Researcher: What surface of the target does this minibinder cover? The target is a KaiC-like domain-containing protein from Thermococcus, possibly just one domain of it.

The target sequence is: MEMTKEMLFEIIDKTPFGDLVLIEDETSYGSAIATYVFVRYAREKGLKIMIDDNLDTLFLIKKQLEFLGVQEDFSDILVIKTGGKMDVGRVVGRIPLETEPVIYLSRYESMANEVFSKGKYMNIVLGLERLFAFLQEPIEFYTVISSIQGFLGNKSRKAFYIIDKNIVSNLKFNPIPELEEIATTVVHIKGKYGRGKIIFEKTPFIELLGKGFEVSLERVLQW

The 64-residue starting binder is: MWTEDDRQAYIFLQRQLIFYKFMLAVTPKGDGAKRAMLEKAIRQVREQLKALFRKYARWVERNG

Co-folded model of the target and the binder:
Amino acid sequence: MEMTKEMLFEIIDKTPFGDLVLIEDETSYGSAIATYVFVRYAREKGLKIMIDDNLDTLFLIKKQLEFLGVQEDFSDILVIKTGGKMDVGRVVGRIPLETEPVIYLSRYESMANEVFSKGKYMNIVLGLERLFAFLQEPIEFYTVISSIQGFLGNKSRKAFYIIDKNIVSNLKFNPIPELEEIATTVVHIKGKYGRGKIIFEKTPFIELLGKGFEVSLERVLQW
Amino acid sequence: MWTEDDRQAYIFLQRQLIFYKFMLAVTPKGDGAKRAMLEKAIRQVREQLKALFRKYARWVERNG
Repeated sequence: MEMTKEMLFEIIDKTPFGDLVLIEDETSYGSAIATYVFVRYAREKGLKIMIDDNLDTLFLIKKQLEFLGVQEDFSDILVIKTGGKMDVGRVVGRIPLETEPVIYLSRYESMANEVFSKGKYMNIVLGLERLFAFLQEPIEFYTVISSIQGFLGNKSRKAFYIIDKNIVSNLKFNPIPELEEIATTVVHIKGKYGRGKIIFEKTPFIELLGKGFEVSLERVLQW
Repeated sequence: MWTEDDRQAYIFLQRQLIFYKFMLAVTPKGDGAKRAMLEKAIRQVREQLKALFRKYARWVERNG
């Protein structure tokens, strides 16, 4: 079965504010395409966007989109940055990579809540898995997981966590199992160059559960 | 019907689950009694979360 723009946008529409959607990307371009789709959706619906950019992942996404012929500079999108050096979008907050986890979470919550106080947002989280590479102890890992859980049910945002599964396999603390527990929707992106497959592994939409939908890169770029 | 009480219960159980998982992660493997108690608590919380998630899924289907 092929995924259409109308089908996917309806699924995003029906996903309630307060939900956390986990997207596990196993492909070369799936994260860039997913980001493109979410930005496109939010702009069509007049929904504000806030991106959490971890370790310059948004810069990498921007470069991948340019390679695919998409000129997106993200200039109208609010960004909270953790680590990295390459600014993309309207950076409204920054947290150094070496920040103690408790201090990091306090700073992030303050910045994010200031943004979310101004309305409802599509929140796209990029590169979170890269931050887990620096965690040394279980207390640090579960402190970060607990903070993410703390935003669950926050009706000021509809959150999409895009995780590069290719990085996760070598982490001392793998966040995927914990995020799958928290998420209300879990989606896998698989496939070969130019042709992808979206699988709903966890979803409140029973008709989608366990189903795979084929996605063409060429068609998605024309949405 | 999905209520504010249901939403608060779901959030509370998720927090409880994270706490038990953390406790299990820091409990020595030689403390089999404590580990077994924590594993049982995790299973019980997961069952409650499954029930609440099914209720949530029905509400989303009707009101999505």

Modeller: It covers a patch of helices and loops. The binder's first helix lies along the target stretch from Pro138 to Gly153 and reaches Glu178 and Glu181. Its second helix crosses Pro16, Asp19, Thr184 and Lys202 to Phe205. All structures and outcomes here are computed predictions, with nothing measured in a lab.

Researcher: What does p.Tyr56Trp do in the binder's second helix?

Modeller: It underperforms badly in silico, and no reliable complex emerges. Tyr56 hydrogen-bonds to the target's Asp19 and rests against Pro204. Tryptophan lacks the hydroxyl and is bulkier, and either difference could matter.

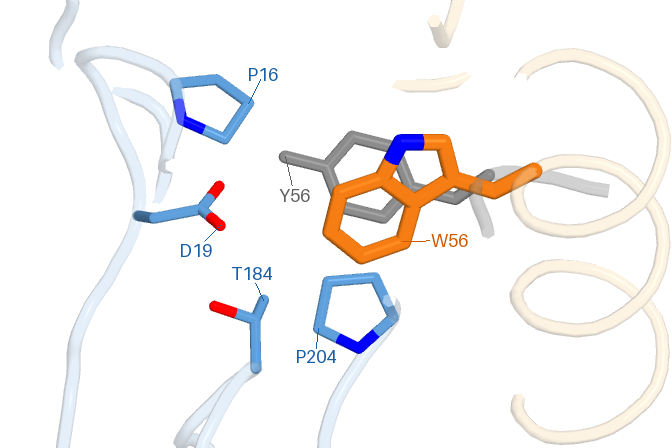
p.Tyr56Trp is overlaid on the earlier pose near Asp19 and Pro204, with the old side chain gray, the new one orange and target residues blue. Here and below, any dashes link polar atoms that lie close in one sampled model; the text goes by what most predictions agree on, which may be fewer bonds.

Researcher: And p.Ile18Phe, in the first helix?

Modeller: This design falls far below the parent sequence in silico. Ile18 nestles against the target's Ile145, Ser146 and Gln149. With phenylalanine the binder's placement becomes uncertain, suggesting too little room for a rigid ring.

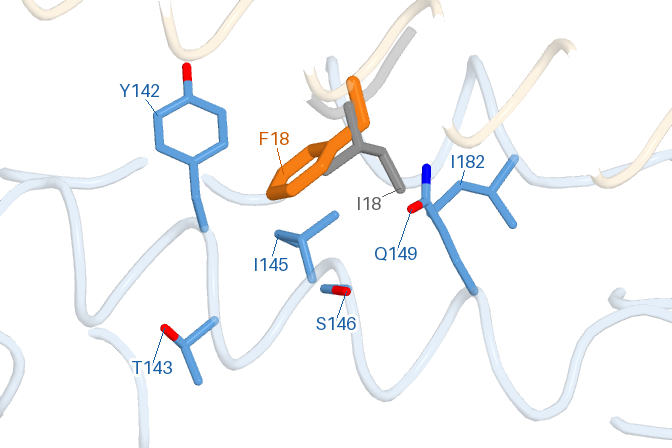
p.Ile18Phe is shown with the target's Ile145, Ser146 and Gln149.

Researcher: How does p.Gln14Tyr fare?

Modeller: It underperforms by a wide margin in silico. Gln14 lies against the target's Gln149 and hydrogen-bonds to the Glu181 backbone. The variant has no dependable placement, perhaps because tyrosine crowds that space.

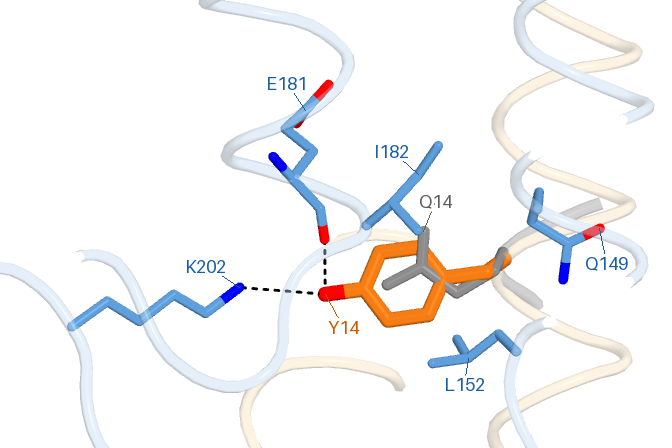
p.Gln14Tyr is shown with the target's Gln149, Glu181 and Ile182.

Researcher: What about p.Phe22Asn + p.Val60Ala, one edit in each helix?

Modeller: Together they underperform severely in silico, leaving the complex ill-defined. Phe22 covers the target's Pro138, Ile139 and Tyr142, while Val60 meets Pro16, Pro204 and Phe205. Both edits remove hydrophobic surface, but their effects cannot be separated.

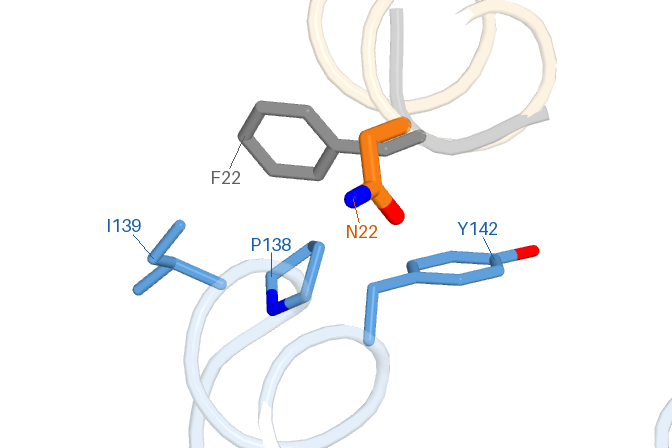
p.Phe22Asn is overlaid on the earlier pose beside the target's Pro138, Ile139 and Tyr142.

Researcher: What happens with p.Phe53Leu?

Modeller: In silico, it greatly underperforms. Phe53 spreads across the target's Thr184, Lys202, Thr203 and Pro204, and with leucine the prediction finds no convincing arrangement. Leucine is still hydrophobic, so the ring's reach or flatness probably matters.

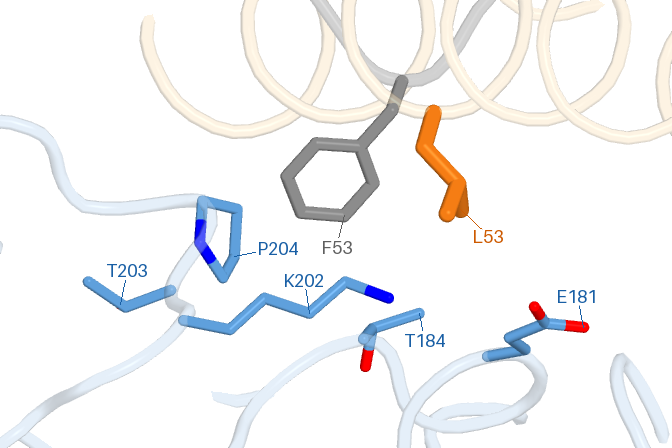
p.Phe53Leu is shown with the target's Thr184 and Lys202 to Pro204.

Researcher: And p.Phe53Tyr + p.Glu61Gln?

Modeller: The pair outperforms in silico and becomes the parent sequence. Tyr53 keeps a ring against the target's Thr184 and Lys202 and adds hydrogen bonds to the Thr184 and Thr203 backbones. Glu61 has no lasting contact, whereas neutral Gln61 hydrogen-bonds to the target's Glu207, which would tend to repel glutamate. The binder's Glu4 also gains a salt bridge to Lys155. Neither edit can take the credit alone.

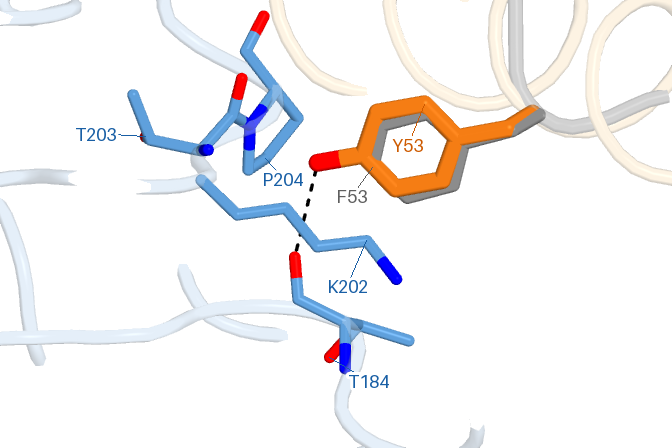
p.Phe53Tyr is shown with the target's Thr184, Lys202 and Thr203.

Researcher: From that parent sequence, what does p.Tyr53Glu do?

Modeller: It underperforms heavily in silico, with no trustworthy complex. Glutamate lacks the ring that covers the target's Thr184 and Lys202, and it cannot donate a hydrogen bond as the hydroxyl can. Taken with leucine, this suggests the site favors an aromatic residue.

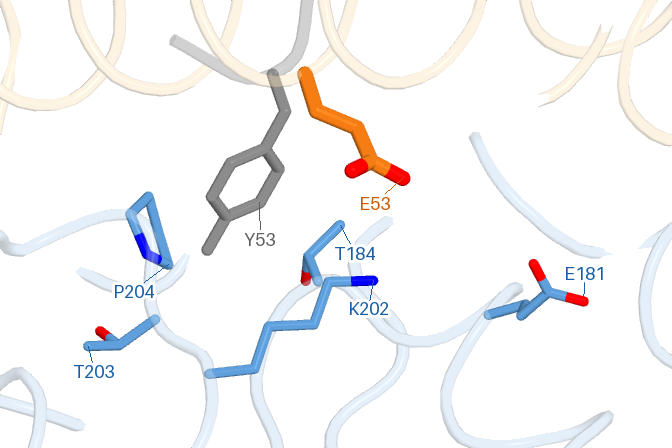
p.Tyr53Glu is shown with the target's Glu181, Thr184, Lys202 and Thr203.

Researcher: How about p.Phe22Leu?

Modeller: It comes out level in silico, so Phe22 stays. Leucine touches the same target residues, Pro138, Ile139 and Tyr142, and the binder's Ala25 gains contact with Pro138. This nonpolar patch apparently accepts an aliphatic side chain as readily as a ring.

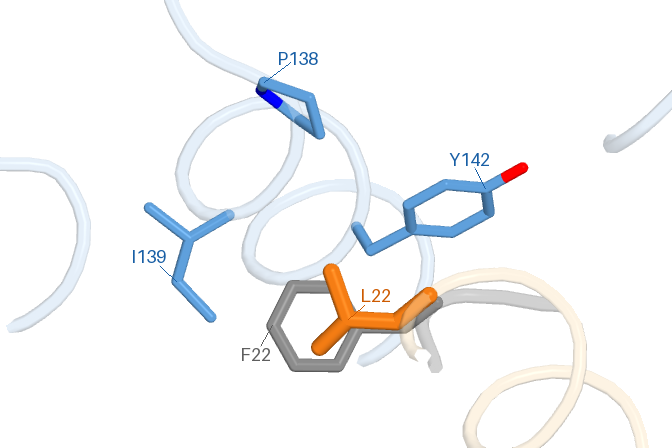
p.Phe22Leu is shown with the target's Pro138, Ile139 and Tyr142.

Researcher: What comes of p.Ile11Leu?

Modeller: Leucine outperforms in silico and joins the parent sequence. Both residues lean on the target's Leu152 and hydrogen-bond through their backbone to Gln149, and the Glu4 salt bridge disappears, so the contacts don't explain the gain. Leucine's greater preference for helices may help.

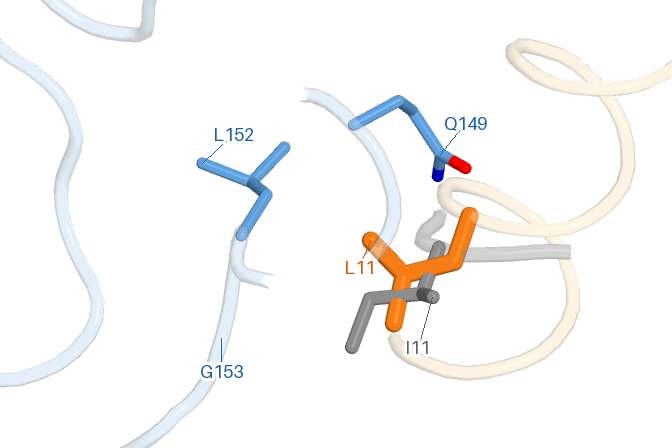
p.Ile11Leu is shown with the target's Gln149, Leu152 and Gly153.

Researcher: And p.Ala33Arg, in the second helix?

Modeller: It makes no real difference in silico and is not kept. Neither residue engages the target consistently, so the added charge presumably has nothing there to act on.

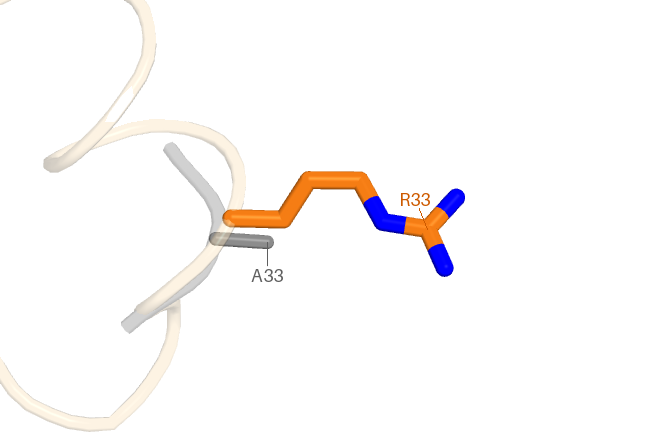
p.Ala33Arg is shown with no target residue close enough to draw.

Researcher: What does p.Arg7Asn do, early in the first helix?

Modeller: The design matches the parent sequence in silico, and Arg7 stays. Arginine hydrogen-bonds to the backbone of the target's Gly153, while asparagine holds no contact. That bond seems dispensable.

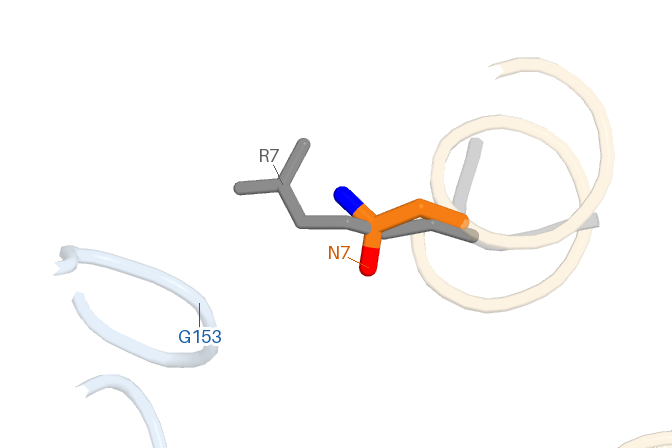
p.Arg7Asn is shown with the target's Gly153.

Researcher: How does p.Gln14Ser compare?

Modeller: It roughly ties in silico, so glutamine remains. In this parent sequence, Gln14 hydrogen-bonds to the target's Gln149 and the Ile182 backbone. Serine loses those bonds but still touches Gln149. Given the tyrosine result, avoiding bulk may matter more here than hydrogen bonding.

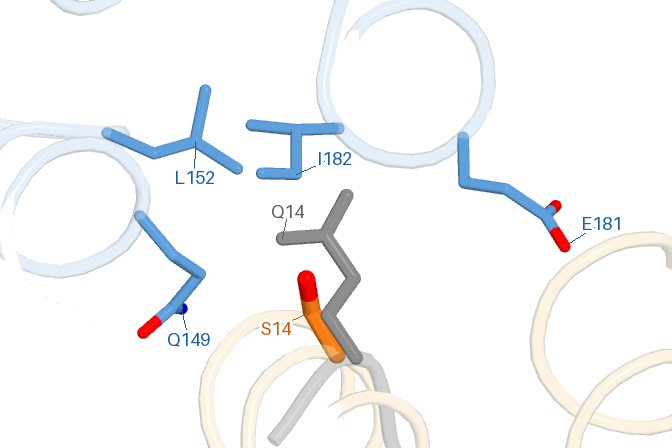
p.Gln14Ser is shown with the target's Gln149, Glu181 and Ile182.

Researcher: What about p.Arg7Met?

Modeller: This design outperforms in silico and takes over as the parent sequence. Methionine gives up the bond to the target's Gly153 and forms no regular contact, leaving the gain unexplained. Removing positive charge near the target's Lys155 seems insufficient, since asparagine does that too. Methionine may simply suit the helix better.

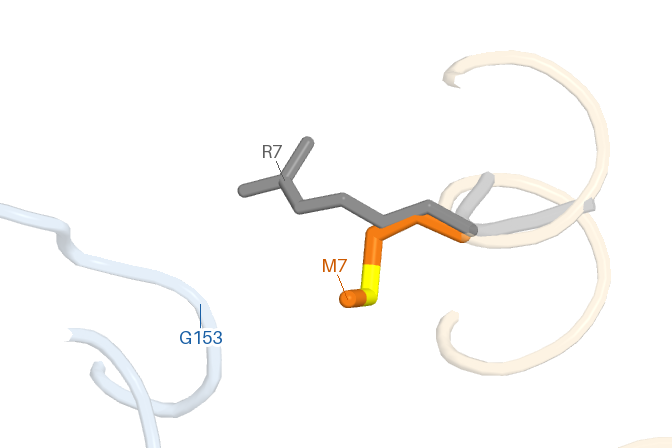
p.Arg7Met is shown with the target's Gly153.

Researcher: And p.Arg62Glu, near the binder's C-terminus?

Modeller: The result is essentially unchanged in silico, and Arg62 is retained. Neither side chain keeps in touch with the target, which probably explains why reversing the charge matters so little.

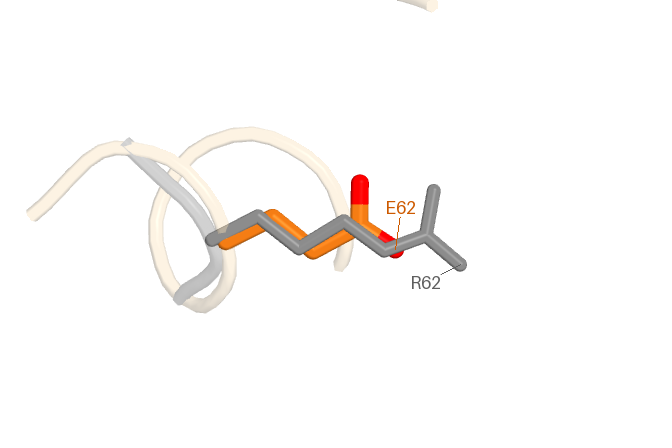
p.Arg62Glu is shown with no target residue near enough to draw.

Researcher: What is the effect of p.Leu17Glu?

Modeller: It underperforms in silico. Leu17 rests against the target's Glu181, and glutamate puts a second negative charge beside it. Repulsion in place of packing is the likely cost.

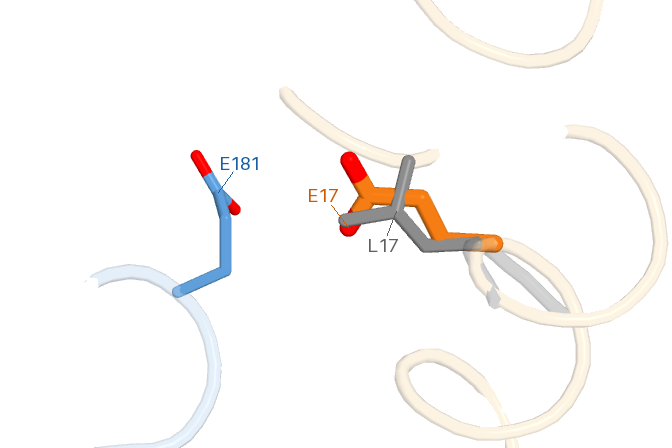
p.Leu17Glu is shown with the target's Glu181.

Researcher: How does p.Val60Asp turn out?

Modeller: In silico it underperforms drastically, and the binder has no settled position. Val60 sits against the target's Pro16, Pro204 and Phe205, a nonpolar cluster that probably cannot compensate aspartate for shedding its water.

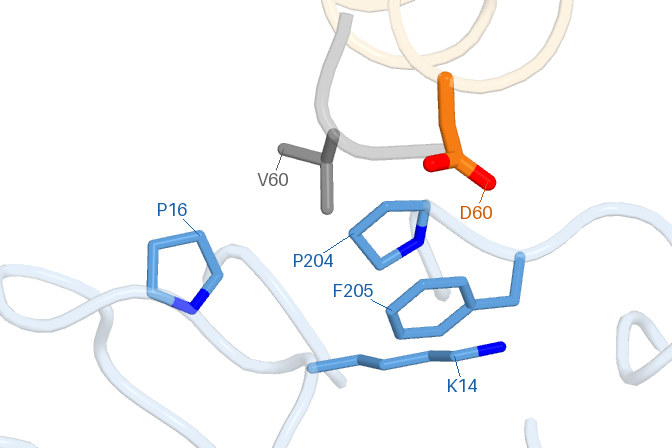
p.Val60Asp is overlaid on the earlier pose beside the target's Pro16, Pro204 and Phe205.

Researcher: And p.Leu11Glu?

Modeller: That edit underperforms sharply in silico. Leu11 lies against the target's Leu152 and bonds through its backbone to Gln149, whereas glutamate only grazes them and Gly153. The binder's Gln14 also loses hydrogen bonds to Gln149 and Ile182. A charge appears poorly suited to the nonpolar Leu152.

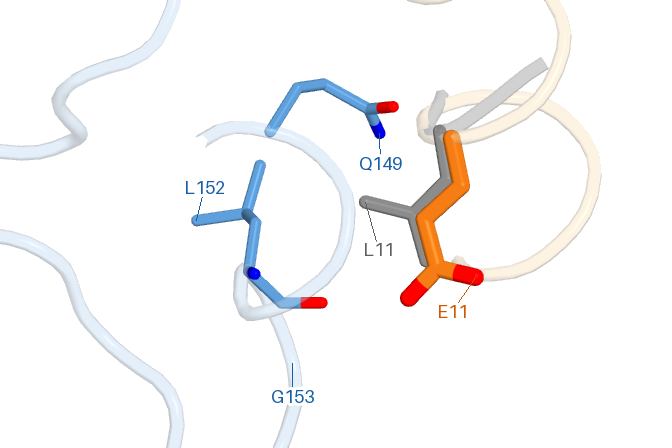
p.Leu11Glu is shown with the target's Gln149, Leu152 and Gly153.

Researcher: Which design is best overall?

Modeller: The one carrying p.Arg7Met + p.Ile11Leu + p.Phe53Tyr + p.Glu61Gln. It far outperforms the start in silico and has a confidently predicted interface, though whether it really binds is unknown.

Its sequence is: MWTEDDMQAYLFLQRQLIFYKFMLAVTPKGDGAKRAMLEKAIRQVREQLKALYRKYARWVQRNG

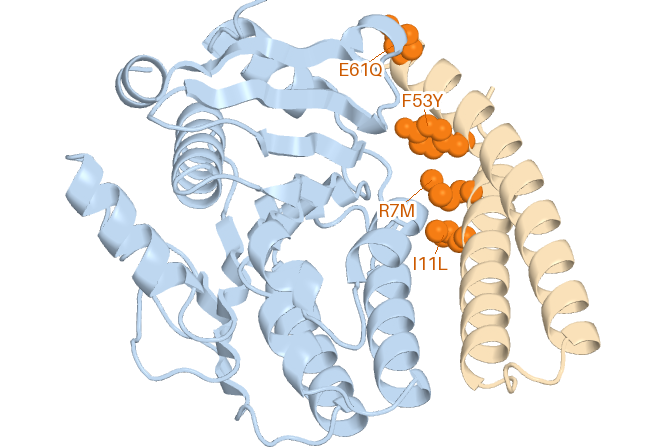
The final complex shows the target in pale blue, the binder in pale orange and the changed side chains as orange spheres.

Researcher: So what does this target want from a binder?

Modeller: In the first helix, the predictions favor nonpolar side chains: leucine at 11 against the target's Leu152, leucine at 17 beside Glu181, isoleucine at 18 against Ile145, and phenylalanine or leucine at 22 over Pro138, Ile139 and Tyr142. Position 14 accepts glutamine or serine, and methionine is preferred at 7 despite lacking a contact.

In the second helix, they favor an aromatic ring at 53, with tyrosine there and glutamine at 61 as the best combination tried. They also favor tyrosine at 56 for the target's Asp19 and valine at 60 for its prolines and Phe205. The binder's Lys21 and Arg46 form salt bridges to Glu178 and Glu181, though no edit tests them.

The predictions argue against aromatic bulk at 14 and 18, tryptophan at 56, leucine at 53, and acidic side chains at 11, 17, 53 and 60.